# Reading an antibody's interface with a HicB-like antitoxin

The target was a small protein containing a HicB-like antitoxin domain, from a toxin-antitoxin system. Its binding site lay mostly along a helical stretch, flanked by the N-terminal strand and a short loop.

Target sequence: MQFTVRLEESEEGGYTAQCLELPAAISEGDTKEEALENIKEAIQLVLEVTREQSQVLGEVTKVDVPIA

The binder was an antibody Fv with this starting sequence: VH: QVQLVESGGGVVRPGRSLRLSCAASGFTLSGSRTNWVRQAPGKGLEWVAYISMSGTRKYYRDSVKGRFTISRDDSKNTLYLQMNSLRTEDTAVYYCARENIEPGEDENTLDLGSVWGLGTTVTVSS VL: DIVMTQSPLSLSVTPGEPASISCRSSQSLVDIPGLNMLDWYLQKPGHSPQLLIYLASNRYSGVPDRFSGSGSGTEYTLKISRVEAEDVGVYYCMQRVQVSLTFGQGTKLEIK

The predicted pose of the binder on its target:
Amino acid sequence: MQFTVRLEESEEGGYTAQCLELPAAISEGDTKEEALENIKEAIQLVLEVTREQSQVLGEVTKVDVPIA
Amino acid sequence: QVQLVESGGGVVRPGRSLRLSCAASGFTLSGSRTNWVRQAPGKGLEWVAYISMSGTRKYYRDSVKGRFTISRDDSKNTLYLQMNSLRTEDTAVYYCARENIEPGEDENTLDLGSVWGLGTTVTVSS
Amino acid sequence: DIVMTQSPLSLSVTPGEPASISCRSSQSLVDIPGLNMLDWYLQKPGHSPQLLIYLASNRYSGVPDRFSGSGSGTEYTLKISRVEAEDVGVYYCMQRVQVSLTFGQGTKLEIK
């Protein structure tokens, strides 16, 4: 599907945004619109960094970690 | 409206230089990841170069390293490809393409967009 | 470089019939967050490439729902449930798990 953004209103009157598919992508804004705009930049940076890391490091693999 | 327009292509002899331009409108290049991609006559797509959102990190395919330079002028909202020591195998249509995060159809969703220019033709022949 | 291999390289399809295009990569296209970094493009005759599917299975805005993508790791498939005349062109898979993008050879789709 798409990237999914969770918005939460803070007690201070602003908003916090997080991308569910890319949890390291987190942003804030004074308004909902500002937080959504800032999360786009956060997502783009996460995608850029991971792609540049993969260029240097080579093949990436997933490892299952058992939960006790 | 988002648009990319390439220019600067032409017919040149091997060993000469060309500078390609890609003018962006409807968005700011400094907030986007951009690439040059080429397509030789009757062939598939081939990546050439990449420039990061900040403009500080640049990557090239091996066959063009040392000959081609990607750059960006943010005051003109324009991407460039300086092509030196051109070879016949560089003959192609050259596209600029940007990758960006866009609003999705649903509230609180985002899409990953990709926009390509119309292309500019470079012919290197003796 | 990551080698992308498409098959078939050519399709001739009667309108209304389904089509399927496969793409295999020489190494996994899964990135660190676990996304499948594989896109599908259509290049219509005389046009630049246009995005159809991103991250293996997500239809880009405005793409008809007869297009669907699937797969993970090293094997990916693009399906068209009912081919229409406007679907004519060359289809490319592309990996973007690395900065040095690579494309499949292309699959030319024609109307019979």

All structures and outcomes here were computed, so each change in binding is a prediction and not a measurement. Binder residues are labelled HC for heavy chain or LC for light chain, and unlabelled residues belong to the target. Numbering runs sequentially along each chain and follows no antibody scheme. Each round applied one or two swaps to the current lead, the best design up to that point.

## The light chain's edges and CDR-H2

Round 1 combined LC Y54Q with LC S100Q. LC Tyr54, in the framework, grazed Gln2, while LC Ser100, in CDR-L3, hydrogen-bonded to Gln55 through both backbone and side chain. The prediction was that this pair, if tested, should come out level with the current lead. LC Gln54 bonded to the Met1 backbone, and LC Gln100 kept only the backbone bond to Gln55. Gains and losses may have cancelled, and neither swap was kept.

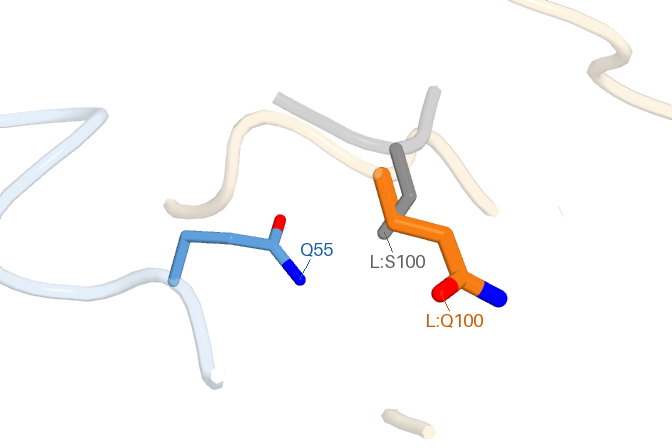
LC S100Q beside target Gln55, with the old side chain in gray, the new one in orange and the target in blue. Here and below, any dashes link polar atoms that lie close in one sampled model; some don't hold up in repeat predictions, and the text doesn't count them.

Round 2 made HC Y50T in CDR-H2, where the tyrosine hydrogen-bonded to Glu48. The variant was expected to show weaker binding than the current lead. It yielded no reliable structure, but threonine is much shorter, and its hydroxyl probably could not reach the glutamate.

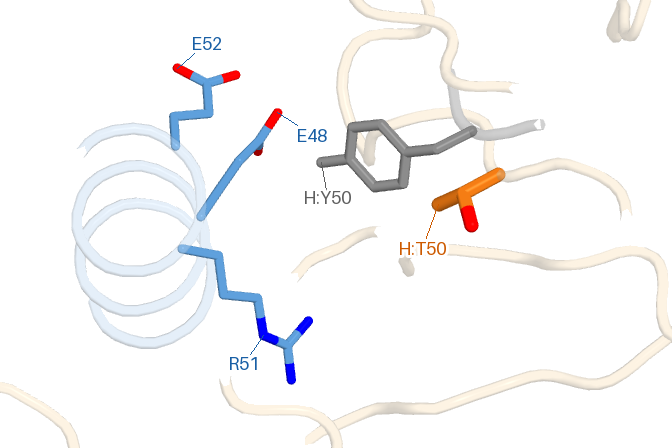
HC Y50T with target Glu48, Arg51 and Glu52.

Round 3 paired LC L35R with LC V99F. LC Leu35, in CDR-L1, rested on Leu22. LC Val99, in CDR-L3, lay against Arg51, Glu52 and Gln55, with a backbone bond to Gln55. Predicted binding under these swaps was impaired. The new contacts were uncertain, though either a charge beside a leucine or a bulky ring against the helix could have been responsible.

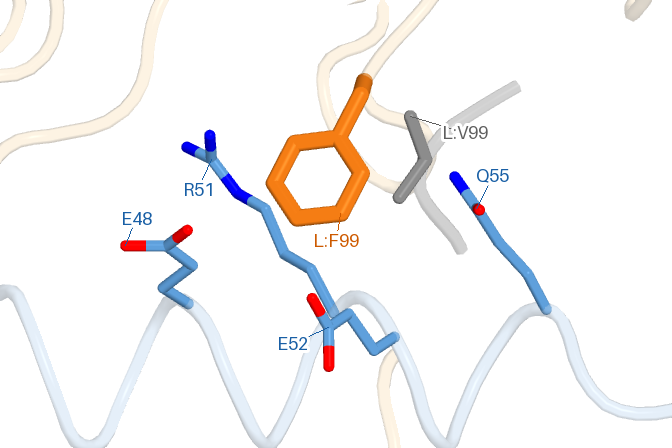
LC V99F with target Glu48, Arg51, Glu52 and Gln55.

Round 4 tried HC G31N and LC Q98N. HC Gly31, in CDR-H1, only brushed Gln44. LC Gln98 sat against Ser54 and Gln55 and hydrogen-bonded to the Ser54 backbone. Computed affinity was diminished versus the current lead. No dependable pose emerged, but the shorter amide at LC 98 may have fallen short of Ser54, or CDR-H1 may have needed glycine's flexibility.

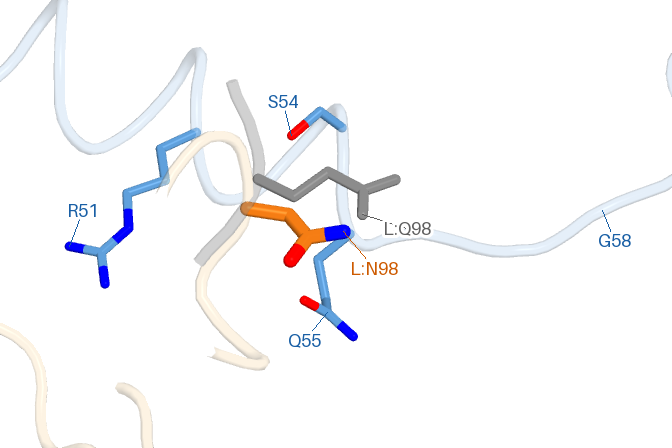
LC Q98N with target Arg51, Ser54, Gln55 and Gly58.

Round 5 changed CDR-H2 with HC S52Y and HC M53K. The serine lay at the fringe of Glu48 and Glu52, while the methionine covered Gln44, Leu45 and Glu48 and bonded to Glu48 through its backbone. The predicted change in binding was a decrease. The complex could not be placed with confidence. Tyrosine might have crowded the loop, and lysine might have suited Leu45 less well than a nonpolar methionine did.

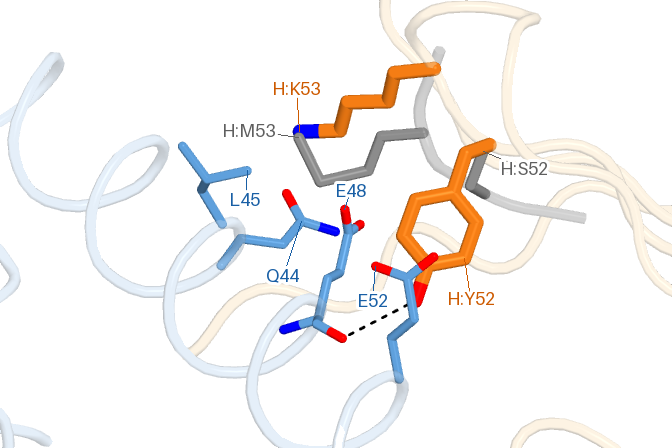
HC M53K and HC S52Y with target Gln44, Leu45, Glu48 and Glu52.

## The charged face of the helix

Round 6, still built on the starting design, made HC R57K and LC R96S. HC Arg57, in CDR-H2, formed salt bridges with Glu48 and Glu52. LC Arg96, in CDR-L3, sat close to the likewise positive Arg51. When it came to this pair, modelled binding got better, and both swaps entered the current lead.

HC Lys57 kept the bridge to Glu52 alone, and LC Ser96 hydrogen-bonded to Arg51 through side chain and backbone. Elsewhere, HC Leu112 met Leu47, while LC Gln27 left Glu59. Relief of charge repulsion was a plausible cause, although this round did not separate the two swaps.

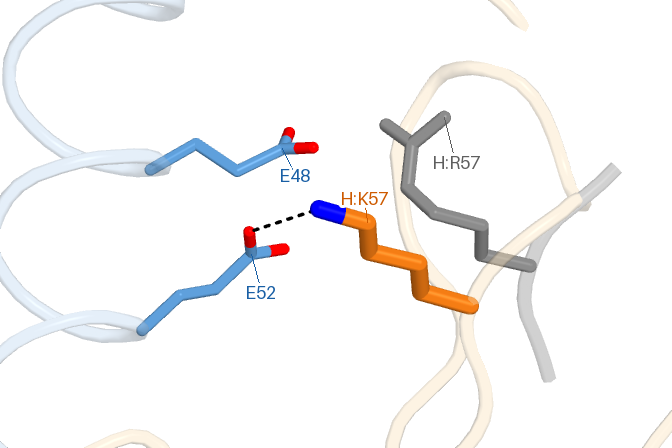
HC R57K with target Glu48 and Glu52.

Round 7 joined HC T109G to LC Q98N. HC Thr109, in CDR-H3, leaned on Gln2, and LC Gln98 still held Ser54 and Gln55. If tested, the variant was expected to come out far behind the current lead. It gave no trustworthy structure. Glycine may have loosened CDR-H3, and LC Q98N had now appeared in two losing pairs, though never alone.

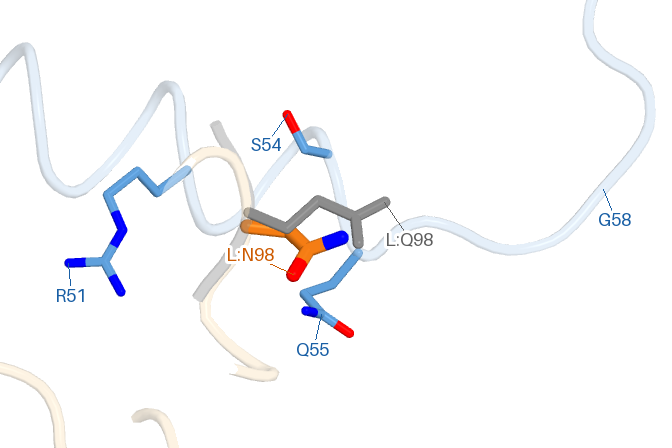
LC Q98N near target Arg51, Ser54, Gln55 and Gly58.

Round 8 made HC N100K and LC V99Y. HC Asn100, in CDR-H3, hydrogen-bonded to Gln44, and LC Val99 still lay against Arg51, Glu52 and Gln55. This variant was predicted to show much weaker binding than the current lead. Its geometry was unresolved, but lysine may have forfeited the bond to Gln44, and tyrosine may have been too large for the valine's place.

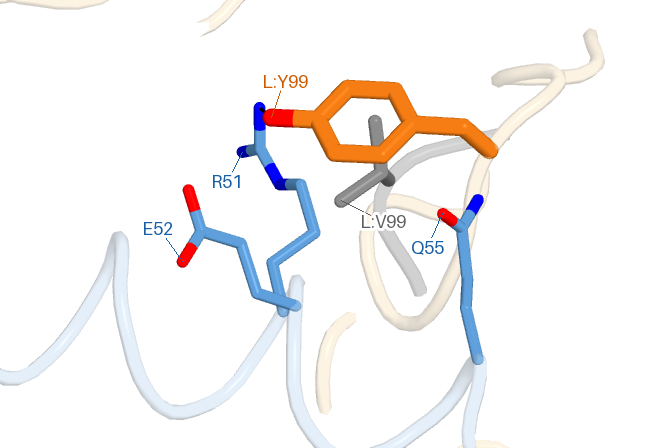
LC V99Y with target Arg51, Glu52 and Gln55.

Round 9 made the single swap LC S96D, replacing the serine that hydrogen-bonded to Arg51. Predicted binding to the target was improved, and the swap was carried forward. LC Asp96 retained the backbone bond and formed a salt bridge with Arg51, so charge complementarity was the likely benefit. Other contacts shifted too: HC Gly31 gained a backbone bond to Gln44, and HC Leu112 left Leu47.

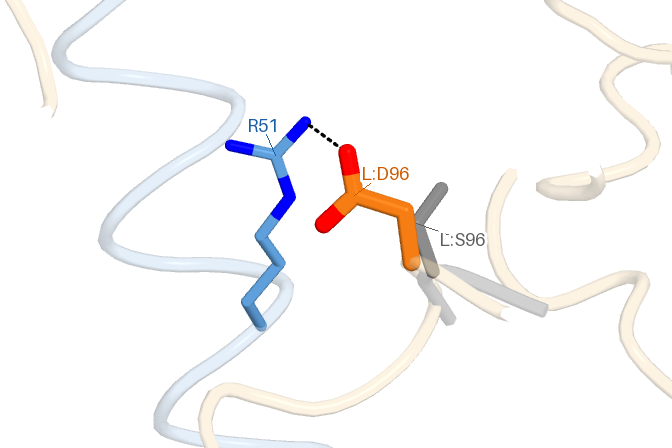
LC S96D with target Arg51.

## CDR-H3 and the target's N-terminal strand

Round 10 combined HC S32I with HC L110R. HC Ser32, in CDR-H1, had only a glancing contact with Gln44. HC Leu110 paired its backbone with that of Phe3 and nestled against Val5 and Lys40. Computed affinity was sharply diminished versus the current lead. No firm pose was obtained, but arginine there would probably have traded a hydrophobic contact for repulsion from Lys40. The isoleucine may also have contributed.

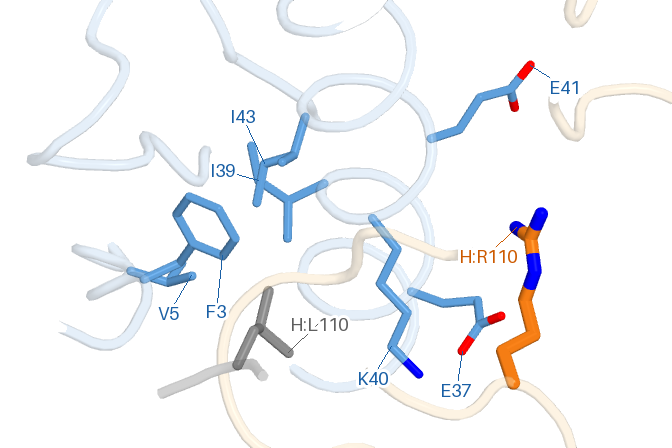
HC L110R, laid onto the earlier design's pose, with target Phe3, Val5, Glu37, Ile39, Lys40, Glu41 and Ile43.

Round 11 tried HC N108Y, at a CDR-H3 residue that bonded backbone to backbone with Val5. The predicted change in binding was essentially none, and the swap was left behind. HC Tyr108 kept that bond and added a contact with Leu7. The position seemed to work through its main chain, which either residue could supply.

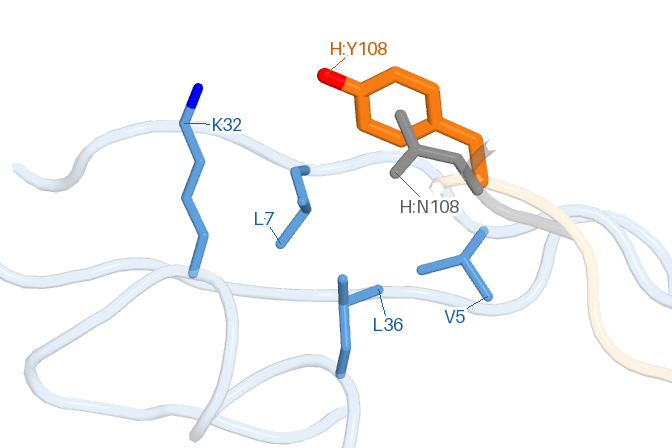
HC N108Y with target Val5, Leu7, Lys32 and Leu36.

## The helix and its neighbouring loop

Round 12 made HC Y50R and LC M37W. HC Tyr50 hydrogen-bonded to Glu48, while LC Met37, in CDR-L1, skimmed Leu47 and Arg51. With this pair, modelled binding got far worse. The new contacts could not be established. Arginine might seem a natural partner for Glu48, but it would also have added positive charge near Arg51, and tryptophan may have lacked room.

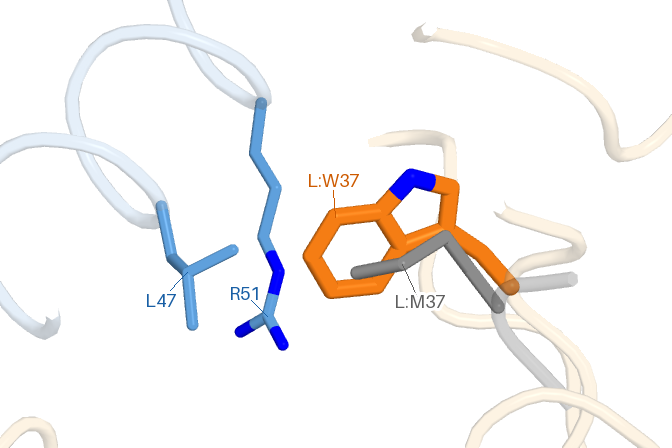
LC M37W with target Leu47 and Arg51.

Round 13 paired HC N100Q with LC V99Y. By then HC Asn100 scarcely reached Gln44, while LC Val99 pressed on Arg51 and Glu52 and kept its backbone bond to Gln55. The calculation suggested that, if tested, the pair should come out far behind the current lead. There was no reliable pose to inspect. Every variant with an aromatic ring at LC 99 had lost ground, which suggested crowding, although each carried a second swap.

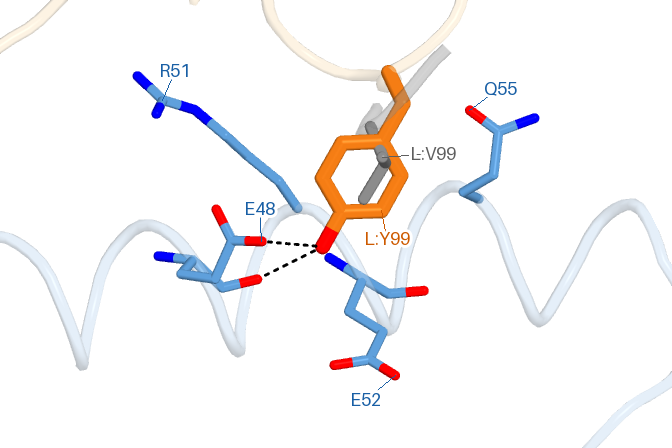
LC V99Y with target Glu48, Arg51, Glu52 and Gln55.

Round 14 made HC R33I and LC P33H, in CDR-H1 and CDR-L1. HC Arg33 lay against the like-charged Arg51. LC Pro33, which had initially touched Leu22 and Thr50, no longer held a steady contact. The variant was expected to show stronger binding than the current lead, and both swaps were kept.

HC Ile33 settled against Glu48, while LC His33 touched Leu22 and Thr50 and hydrogen-bonded to the latter. HC Tyr50 also gained a bond to Glu52, though HC Gly31 lost its bond to Gln44. Less repulsion, a better anchored CDR-L1 or both could have explained the gain.

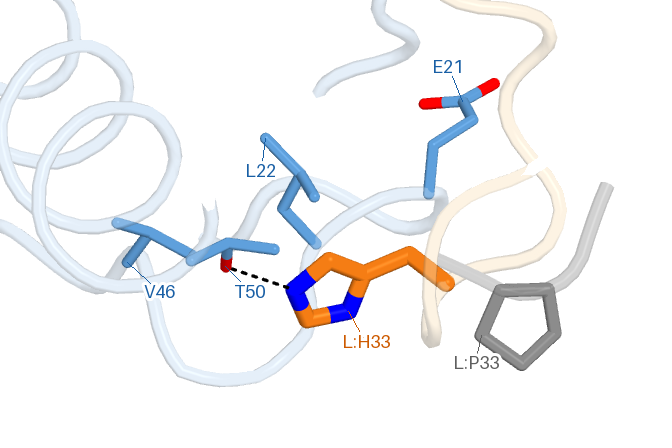
LC P33H with target Glu21, Leu22, Val46 and Thr50.

Round 15 tried HC K57R, restoring arginine where lysine formed a salt bridge with Glu52. Predicted binding was preserved, and lysine stayed. HC Arg57 bridged both Glu48 and Glu52, but HC Tyr50 lost its bond to Glu52. Either positive residue appeared adequate, which hinted that the gain in round 6 had come from LC 96.

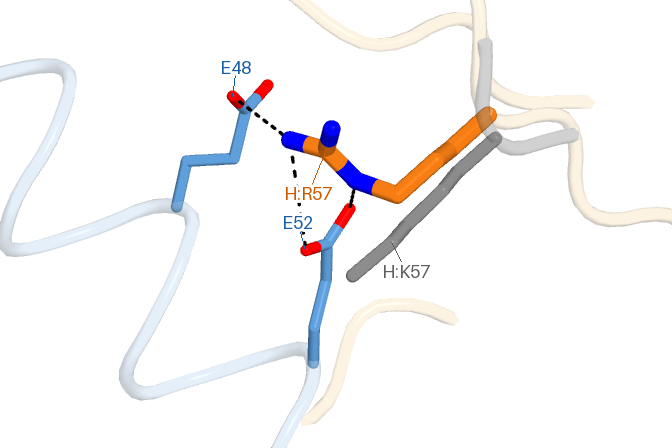
HC K57R with target Glu48 and Glu52.

Round 16 made LC D96S, removing the aspartate that lay against Arg51 and formed a salt bridge with it. Computed affinity was roughly retained from the current lead, which kept its aspartate. LC Ser96 held only the backbone bond. Aspartate had outranked serine in round 9, and the contacts did not explain the difference. Its advantage may have depended on the residues replaced in round 14.

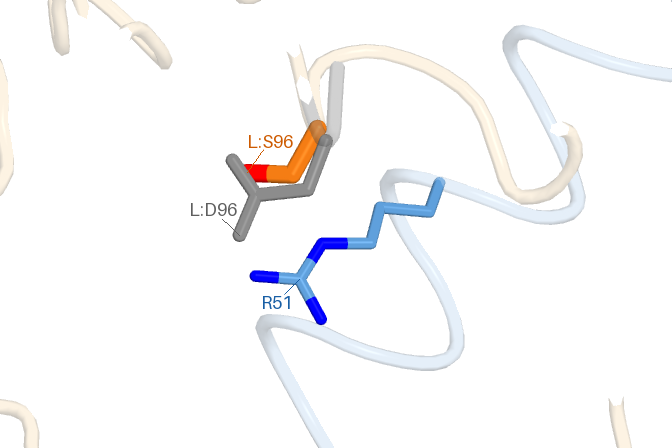
LC D96S with target Arg51.

## The interface as a whole

The best design was the round 14 variant, carrying HC R33I, HC R57K, LC P33H and LC R96D. Its predicted binding was far better than that of the start, and its interface was modelled with moderate confidence.

Final sequence: VH: QVQLVESGGGVVRPGRSLRLSCAASGFTLSGSITNWVRQAPGKGLEWVAYISMSGTKKYYRDSVKGRFTISRDDSKNTLYLQMNSLRTEDTAVYYCARENIEPGEDENTLDLGSVWGLGTTVTVSS VL: DIVMTQSPLSLSVTPGEPASISCRSSQSLVDIHGLNMLDWYLQKPGHSPQLLIYLASNRYSGVPDRFSGSGSGTEYTLKISRVEAEDVGVYYCMQDVQVSLTFGQGTKLEIK

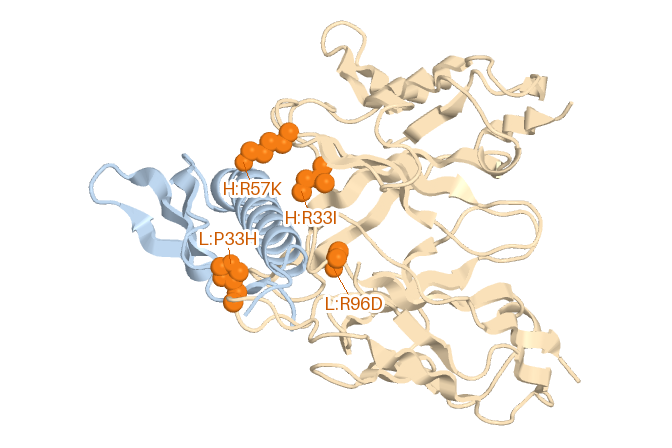
The whole final complex, with the target in pale blue, the binder in pale orange and the side chains that differ from the start as orange spheres.

The predictions favored a binder that kept positive charge away from Arg51. That meant aspartate or serine at LC 96 and isoleucine at HC 33, alongside a salt bridge from HC Glu99. The neighbouring Glu48 and Glu52 suited a long hydrogen-bonding tyrosine at HC 50 and either lysine or arginine at HC 57.

Nonpolar packing came from HC Met53, HC Leu110, LC Leu35, LC Val99 and the untested HC Ile101. CDR-H3 held the target's strand through backbone bonds, leaving room for asparagine or tyrosine at HC 108, while LC His33 and LC Gln98 met the helix at Thr50, Ser54 and Gln55.

The clearest single swap to avoid was shortening HC Tyr50 to threonine. On the weaker evidence of paired swaps, the predictions also disfavored aromatic rings at LC 99, asparagine at LC 98, and positive charges in place of the nonpolar side chains at HC 53, HC 110 and LC 35.